Nanobody substitutions against a peptidylprolyl isomerase

The target was a peptidylprolyl isomerase, or possibly one domain of it: MGVTKETITPGNGTNYPKPGDTVTMHYTGTLENGKKFDSSRDRNEYFVTKIGVGKVIKGWDEGVPQMSLGERAKLTITPDYGYGAAGVGNGLIPGNATLIFDVELIKIN

The starting nanobody, numbered sequentially like the target: QVQLQESGGGLVQSGGSLRLSCAASRNISDLSVMGWYRQAPGNQRELVASITKLDIINYVDSVKGRFTISRDIAENTVYLQMNSLNPEDTAVYYCKGILIRLAIIDEYWGKGTQVTVSS

Co-folded model of the target and the binder:
């Protein structure tokens, strides 16, 4: 399935990002074993990116457009929609890792 | 922007020890990976050791058992303890930091510190 979204806090139900939009997000990423590998919240800075255009992992490009403005959700991302068999970061994210992101859509454009 | 400053290089006799330090301009707990690379004259820069924010450590085979990478979050510093040095360890040693944010990878390098091992 690639990516599944489970809503934690509903958004406005009307404004969804489109490919090429700039989104402002917070996120916390963990491995299936619960280990946190990254969090914008820990850095006290928003994460800003274009969505739907290959600038982020595929699970985000397909999962974030399913979120409406203000939504907080859990995205569960299979390895092929994440970092694949190779992983990234010298073992930080191992090969064939399922990724779990607690994401919050704060702003569109 | 992350600025990295190495220290602790110098001249040492074969069989001796040195400890390199790398001070960072932001909390090293924010960086995904930190590590040490080295470059001898005429060679490409090569990984020596790396440590992730989850304390996963990698070494190149030629230094295993002799070098130890560690980090001290309170001092905002990454260390490379180099024991049993031999002349083949002679190189400029560089500190590297990596911030991985989804598919966005930012790399930061120090300016390097010379390590010279005499026979």
């Amino acid at each position: 399935m690639g990516v599944t979204k489970e809503t934690i806090t509903p958004g406005n139900g009307t404004n969804y990002p489109k490919p090429g939009d700039t989104v402002t997000m917070h996120y916390t990423g963990t491995l299936e074993n619960g280990k946190k590998f990254d969090s914008s919240r820990d850095r006290n800075e928003y994460f800003v990116t274009k969505i739907g255009v290959g600038k982020v992992i595929k699970g985000w490009d397909e999962g974030v457009p399913q979120m409406s403005l203000g939504e907080r959700a859990k995205l569960t991302i299979t390895p092929d929609y994440g970092y694949g068999a190779a992983g990234v970061g010298n073992g930080l994210i191992p090969g064939n890792a399922t990724l779990i992101f607690d994401v919050e859509l704060i702003k569109i454009n | 922007q992350v600025q990295l400053q190495e220290s602790g290089g110098g001249l040492v006799q074969s069989g001796g020890s040195l400890r390199l330090s790398c001070a960072a301009s932001r909390n090293i707990s924010d960086l995904s990976v930190m590590g040490w690379y080295r470059q001898a004259p005429g060679n490409q820069r090569e990984l020596v050791a790396s440590i992730t924010k989850l304390d996963i450590i990698n070494y190149v085979d030629s230094v295993k058992g002799r070098f130890t990478i560690s980090r001290d979050i309170a001092e905002n510093t990454v260390y490379l303890q180099m024991n049993s040095l031999n002349p083949e360890d002679t190189a400029v040693y560089y500190c590297k930091g990596i911030l991985i944010r989804l598919a966005i990878i930012d790399e930061y390098w120090g300016k390097g510190t010379q390590v010279t091992v005499s026979s």

All structures and changes in binding described here came from computation, and none was measured.

The first design carried I105P in CDR3, and the modelled interface deteriorated sharply. Both isoleucine and proline only grazed the target's Val88, but their neighbours shifted. The binder's Arg101 gained a salt bridge to target Glu45, its Leu102 traded packing on target Ile57 for a backbone hydrogen bond, and its Ile104 came off target Phe47. Proline restricts the backbone, so it may have bent the loop away from a better fit.

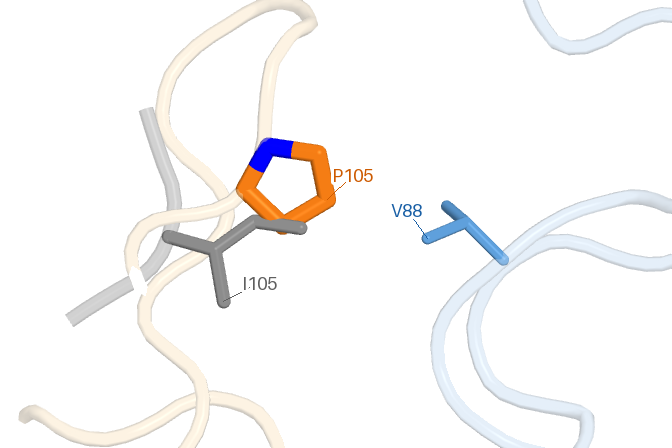
I105P beside target Val88, with the old side chain in gray, the new one in orange and target residues in blue. Each close-up shows one of several predicted models, with close polar atoms joined by dashes; a bond that most other predictions lack is treated as absent in the text.

L99H, also in CDR3, underperformed the starting design in silico. Leucine had rested against the target's Arg43, which histidine hardly reached. The binder's Arg101 no longer sat near that like charge, but any relief was apparently too small to compensate. An arginine has a hydrocarbon stem, and leucine probably suited it better than a polar ring did.

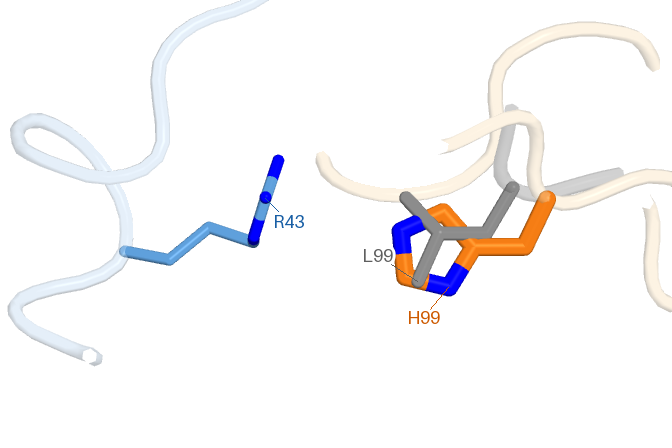
L99H with target Arg43.

With V33T in CDR1 came a large predicted loss. Valine had packed against the target's Gly89, while threonine hydrogen-bonded to that residue's backbone and leaned on target Asn90. Elsewhere, the binder's Ser50 lost its hydrogen bond to Asn90, and its Leu102 left target Tyr27. The new hydroxyl may have gained its partner at the expense of the surrounding fit.

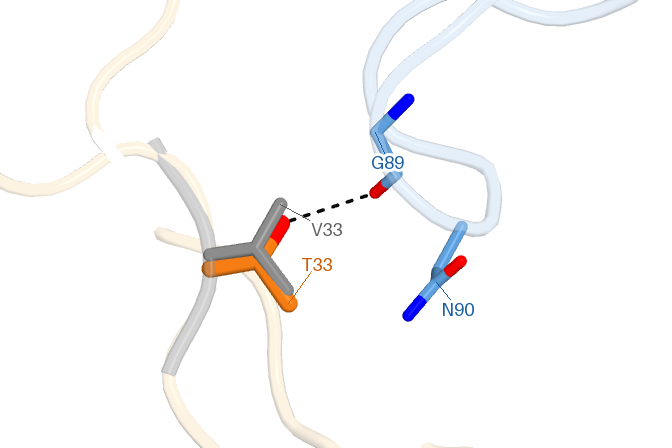
V33T with target Gly89 and Asn90.

L102W in CDR3 fell far behind the running best in silico. The leucine had sat in a hydrophobic pocket formed by the target's Tyr27, Phe47, Val56, Ile57, Trp60 and Phe101, with its backbone hydrogen-bonded to target Tyr83. The tryptophan design could not be placed reliably. Its double ring was plausibly too bulky, although an uncertain model could not confirm that.

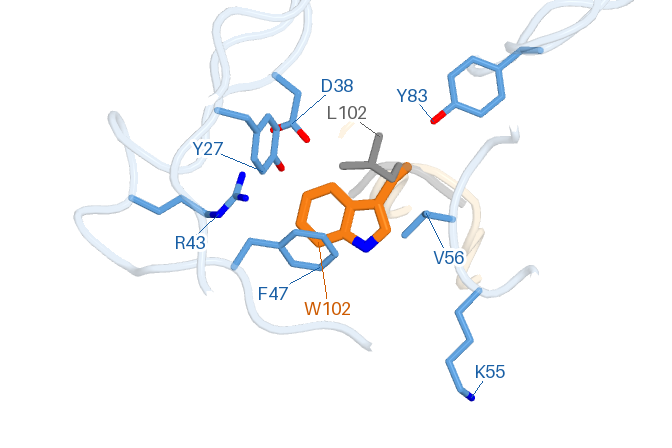
L102W with target Tyr27, Asp38, Arg43, Phe47, Lys55, Val56 and Tyr83.

L102F put a smaller aromatic ring at the same position, and the predicted loss was again large. Phenylalanine touched the same pocket walls as leucine, but the backbone bond to target Tyr83 disappeared. The binder's Ala103 and Ile104 also came away from target Val56 and Phe47, and its Ser50 stopped bonding to target Asn90. The rigid ring seemed to fit only by displacing the loop around it.

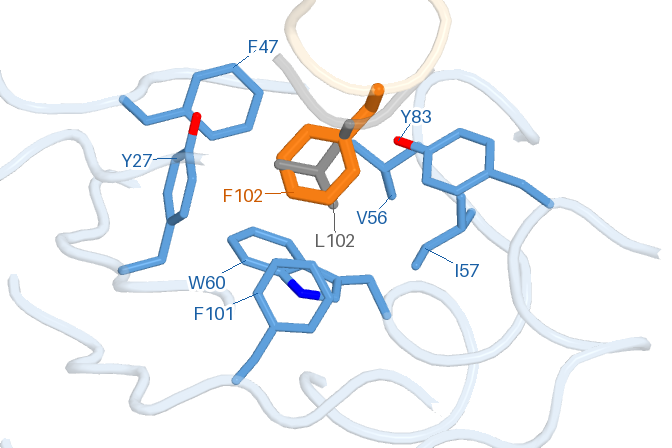
L102F among target Tyr27, Phe47, Val56, Ile57, Trp60, Tyr83 and Phe101.

The modelled interface deteriorated badly with S32R in CDR1. Serine had merely brushed the target's Leu92, and the arginine design settled into no dependable pose. A long, charged side chain may have lacked room there, but no trustworthy contacts were available to show why it lost.

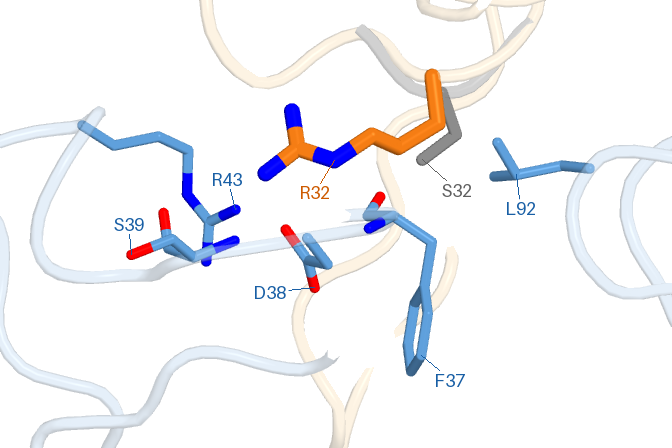
S32R, laid onto the earlier design's pose, with target Phe37, Asp38, Ser39, Arg43 and Leu92.

T52S in CDR2 also underperformed by a wide margin in silico. Threonine had packed against the target's Leu92, whereas the serine design's position on the target was uncertain. Serine keeps the hydroxyl and lacks only a methyl group, which suggested that the hydroxyl alone was not enough here.

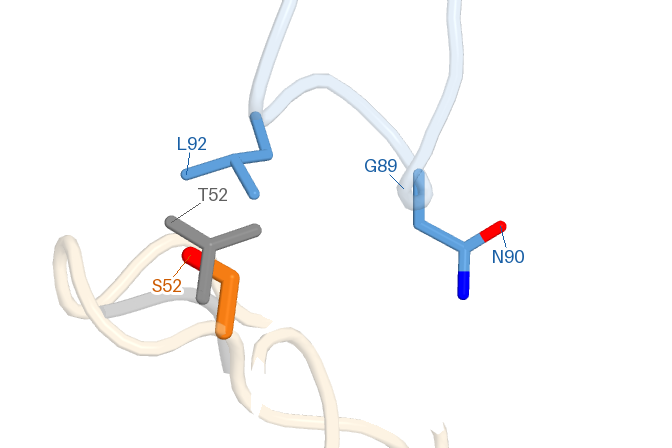
T52S with target Gly89, Asn90 and Leu92.

L99V in CDR3 produced a predicted loss. Unlike leucine, the shorter valine kept no consistent contact with the target, and the binder's Asp30 lost its packing on target Arg43 as well. Taken with the histidine result, this suggested that covering Arg43 called for both leucine's reach and its nonpolar shape.

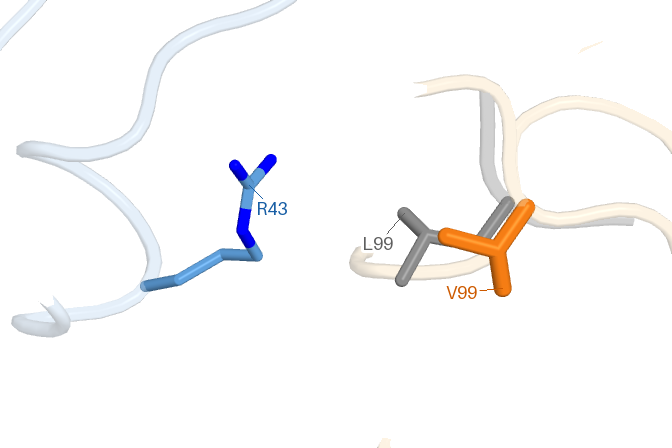
L99V with target Arg43.

The modelled interface improved with I56V in CDR2. Isoleucine had only skimmed the target's Asn90, Gly91 and Leu92, while valine packed against Gly91, and the binder's Leu54 picked up target Phe37. Glycine lets a partner come close to the backbone, so trimming a carbon may have allowed CDR2 to settle nearer. This design became the running best, and I56V was carried forward.

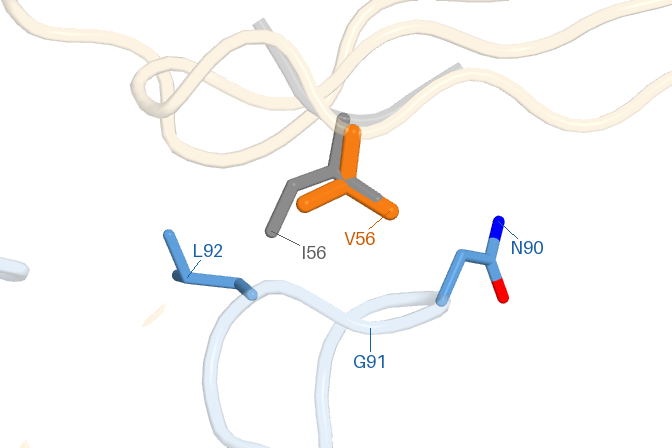
I56V with target Asn90, Gly91 and Leu92.

S50Y in CDR2 brought a steep predicted loss against that design. In the running best, serine lay in faint contact with the target's Asn90, and with tyrosine the complex could not be modelled with confidence. A large ring could have crowded that target loop, though this remained a guess.

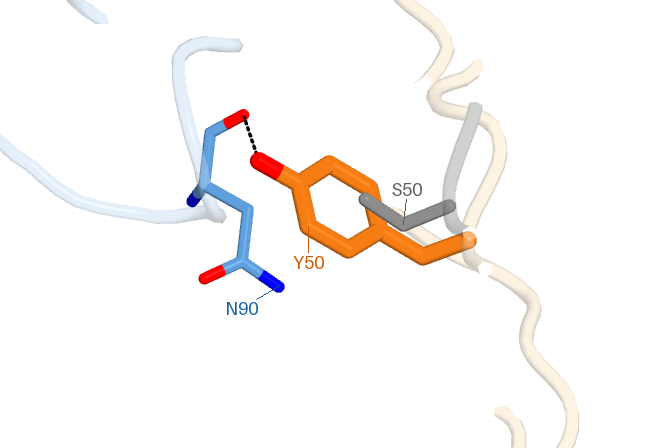
S50Y with target Asn90.

T52V in CDR2 did far worse in silico than the running best. Valine has nearly threonine's shape and might have been expected to preserve the packing on the target's Leu92, yet no reliable pose emerged. Since serine had also lost, the position probably needed threonine's methyl and hydroxyl together.

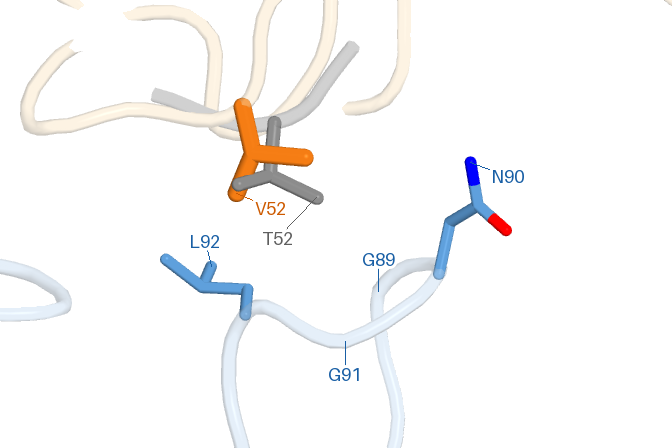
T52V with target Gly89, Asn90, Gly91 and Leu92.

The next design combined T52N in CDR2 with I104E in CDR3, and its modelled interface deteriorated greatly. Asn52 gave up packing on the target's Leu92 for hydrogen bonds to the backbone of target Gly89 and Asn90. Glu104 stayed against target Phe47 and added a hydrogen bond to target Thr49. The binder's Lys53 formed a salt bridge with target Asp38, but both it and Leu54 left target Phe37, and the binder's Val56 left target Gly91. The new polar bonds seemingly did not repay the lost CDR2 packing, though neither substitution could be blamed alone.

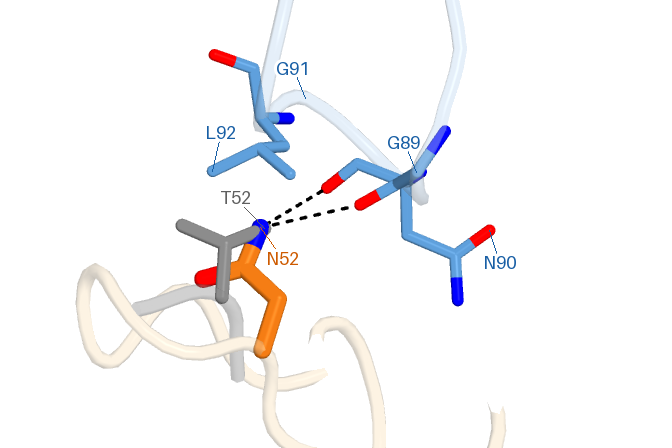
T52N with target Gly89, Asn90, Gly91 and Leu92.

For L54M in CDR2, the predicted loss was large. Methionine touched the target's Lys35, Phe37 and Leu92, just as leucine had. However, the binder's Lys53 moved off Phe37 into a salt bridge with target Asp38, close to the like charge of target Arg43, and the binder's Leu102 lost target Tyr27. Leucine's branched shape may have held its neighbours in place better than a flexible chain could.

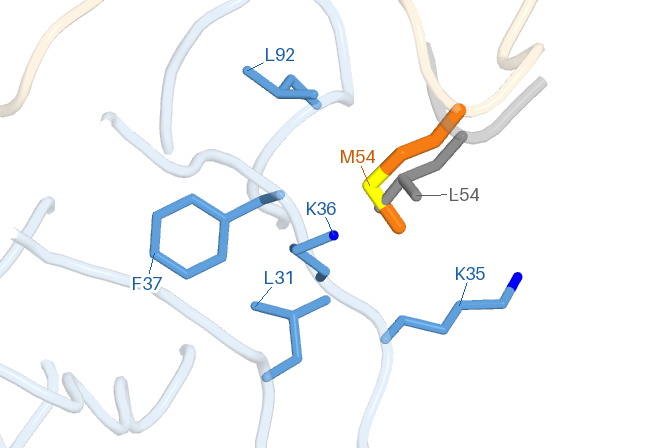
L54M with target Leu31, Lys35, Lys36, Phe37 and Leu92.

D30N in CDR1 together with I104E in CDR3 outperformed the running best in silico. Asn30 packed on the target's Arg43 as aspartate had, and Glu104 lay against target Phe47 as isoleucine had, so the contacts did not explain the gain. Neither substitution was tried alone, and the credit belonged to the pair. The result did show that Glu104 could be tolerated, which cast more suspicion on T52N in the earlier combination. Both D30N and I104E joined the running best.

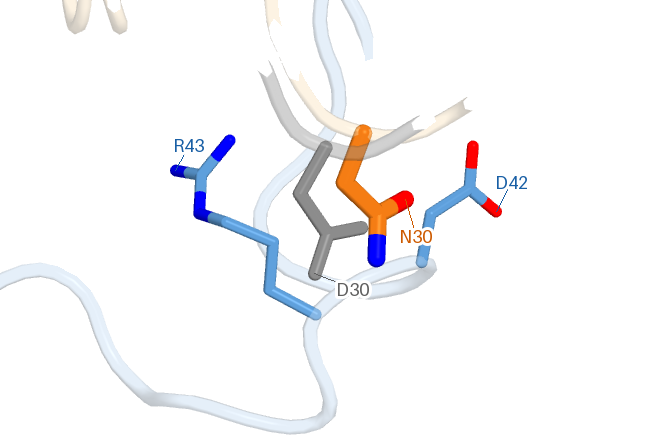
D30N with target Asp42 and Arg43.

L102Q in CDR3 left the modelled interface about level with the running best. Glutamine lost leucine's contacts with the target's Tyr27 and Phe101 but still packed on target Phe47, Val56, Ile57 and Trp60. It kept the backbone bond to target Tyr83, and its side chain hydrogen-bonded to the Ile57 backbone. That bond plausibly offset the reduced packing and the cost of burying an amide. Leucine was retained.

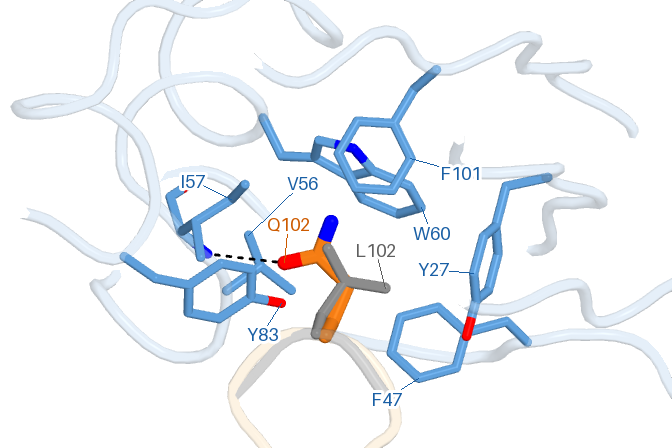
L102Q among target Tyr27, Phe47, Val56, Ile57, Trp60, Tyr83 and Phe101.

L102M, in the same pocket, underperformed heavily in silico. Methionine reproduced leucine's packing partners and its backbone bond to the target's Tyr83, so the contacts offered no explanation. One possibility was that its flexible chain fitted less snugly, without the compensating hydrogen bond that glutamine had made. Hydrophobicity alone did not appear to satisfy this site.

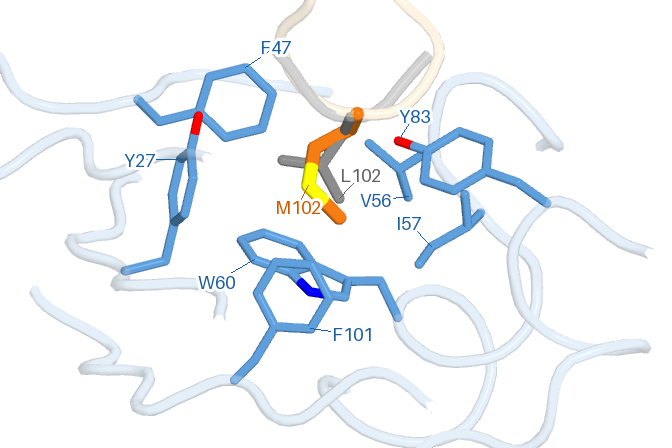
L102M among target Tyr27, Phe47, Val56, Ile57, Trp60, Tyr83 and Phe101.

A103K in CDR3 gave a predicted gain. Alanine had touched only the target's Val56, whereas lysine lay along target Lys55, Val56 and Ile57 and hydrogen-bonded to the backbone of target Gly54. Its long stem probably supplied extra packing at the pocket's rim while its amino group found a carbonyl oxygen, despite the target lysine nearby. A103K was added to the running best.

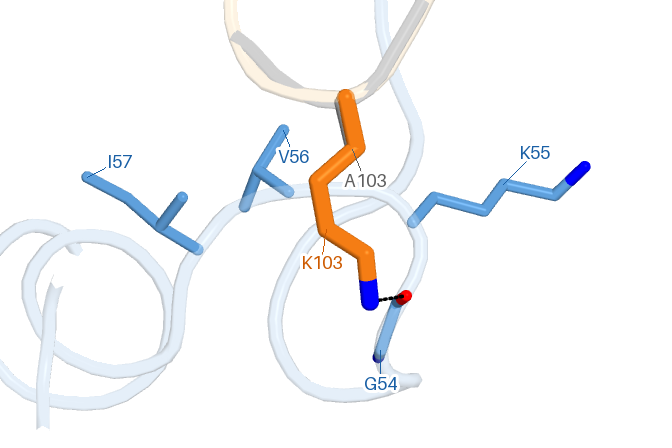
A103K with target Gly54, Lys55, Val56 and Ile57.

With L102G in CDR3, the modelled interface deteriorated severely. Glycine preserved the backbone bond to the target's Tyr83 but had no side chain to put in the pocket. The binder's Ser50 also lost its bond to target Asn90, and its Leu99 came off target Arg43. The backbone bond apparently could not anchor the loop over an empty cavity.

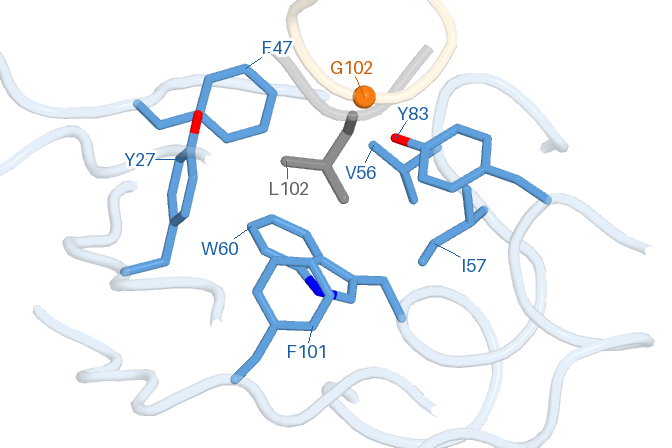
L102G among target Tyr27, Phe47, Val56, Ile57, Trp60, Tyr83 and Phe101.

L54D in CDR2 led to a large predicted loss. Leucine had packed on the target's Lys35, Phe37 and Leu92, while aspartate lost Phe37, scarcely reached the others and formed no salt bridge with the lysine. A short, charged group was probably a poor match for this mostly nonpolar patch, where even methionine had not replaced leucine.

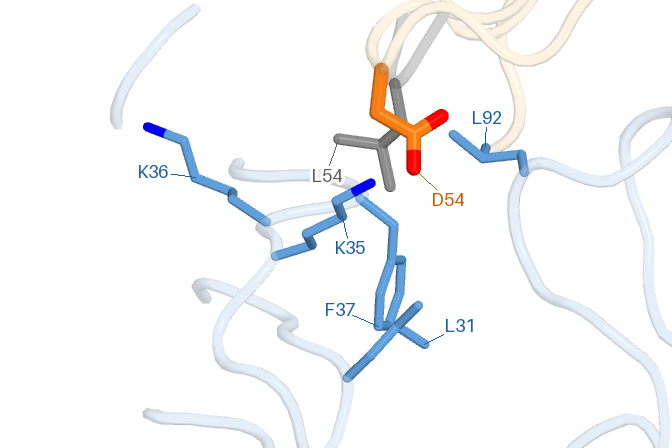
L54D with target Leu31, Lys35, Lys36, Phe37 and Leu92.

The best design overall carried D30N, I56V, A103K and I104E. It far outperformed the starting nanobody in silico, and its interface was predicted with confidence.

Its sequence was: QVQLQESGGGLVQSGGSLRLSCAASRNISNLSVMGWYRQAPGNQRELVASITKLDVINYVDSVKGRFTISRDIAENTVYLQMNSLNPEDTAVYYCKGILIRLKEIDEYWGKGTQVTVSS

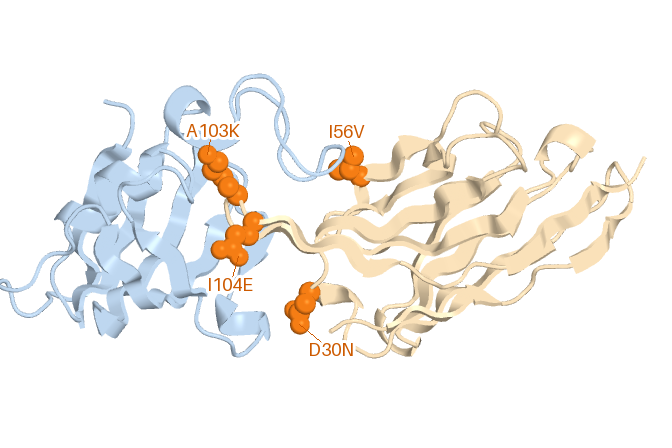
The whole final complex, with the target in pale blue, the binder in pale orange and the side chains that differ from the start as orange spheres.

For this target, the predictions favored a medium-sized side chain at binder position 102, seated in the pocket around target Trp60 with its backbone bonded to target Tyr83. Leucine suited it and glutamine roughly matched it, while aromatic rings, methionine and glycine did not. At the rim, lysine was preferred to alanine at binder position 103, where it could both pack and reach the target's backbone. Target Arg43 was best covered by leucine at binder position 99, and the binder's Asn30 and Glu104 were favored as a pair.

Along the target loop from Gly89 to Leu92 and the adjoining Phe37, the predictions favored a close fit from compact binder residues: Val33, Thr52, Leu54 and Val56, with Ser50 and the unvaried Asn58 hydrogen-bonding to target Asn90. They argued against bulky replacements for the binder's Ser32 and Ser50, proline at its position 105, and even conservative changes to its Thr52 or Leu54. New hydrogen bonds and salt bridges that came at the cost of existing packing generally went with a predicted loss, so the models favored adding polar contacts where that packing stayed intact.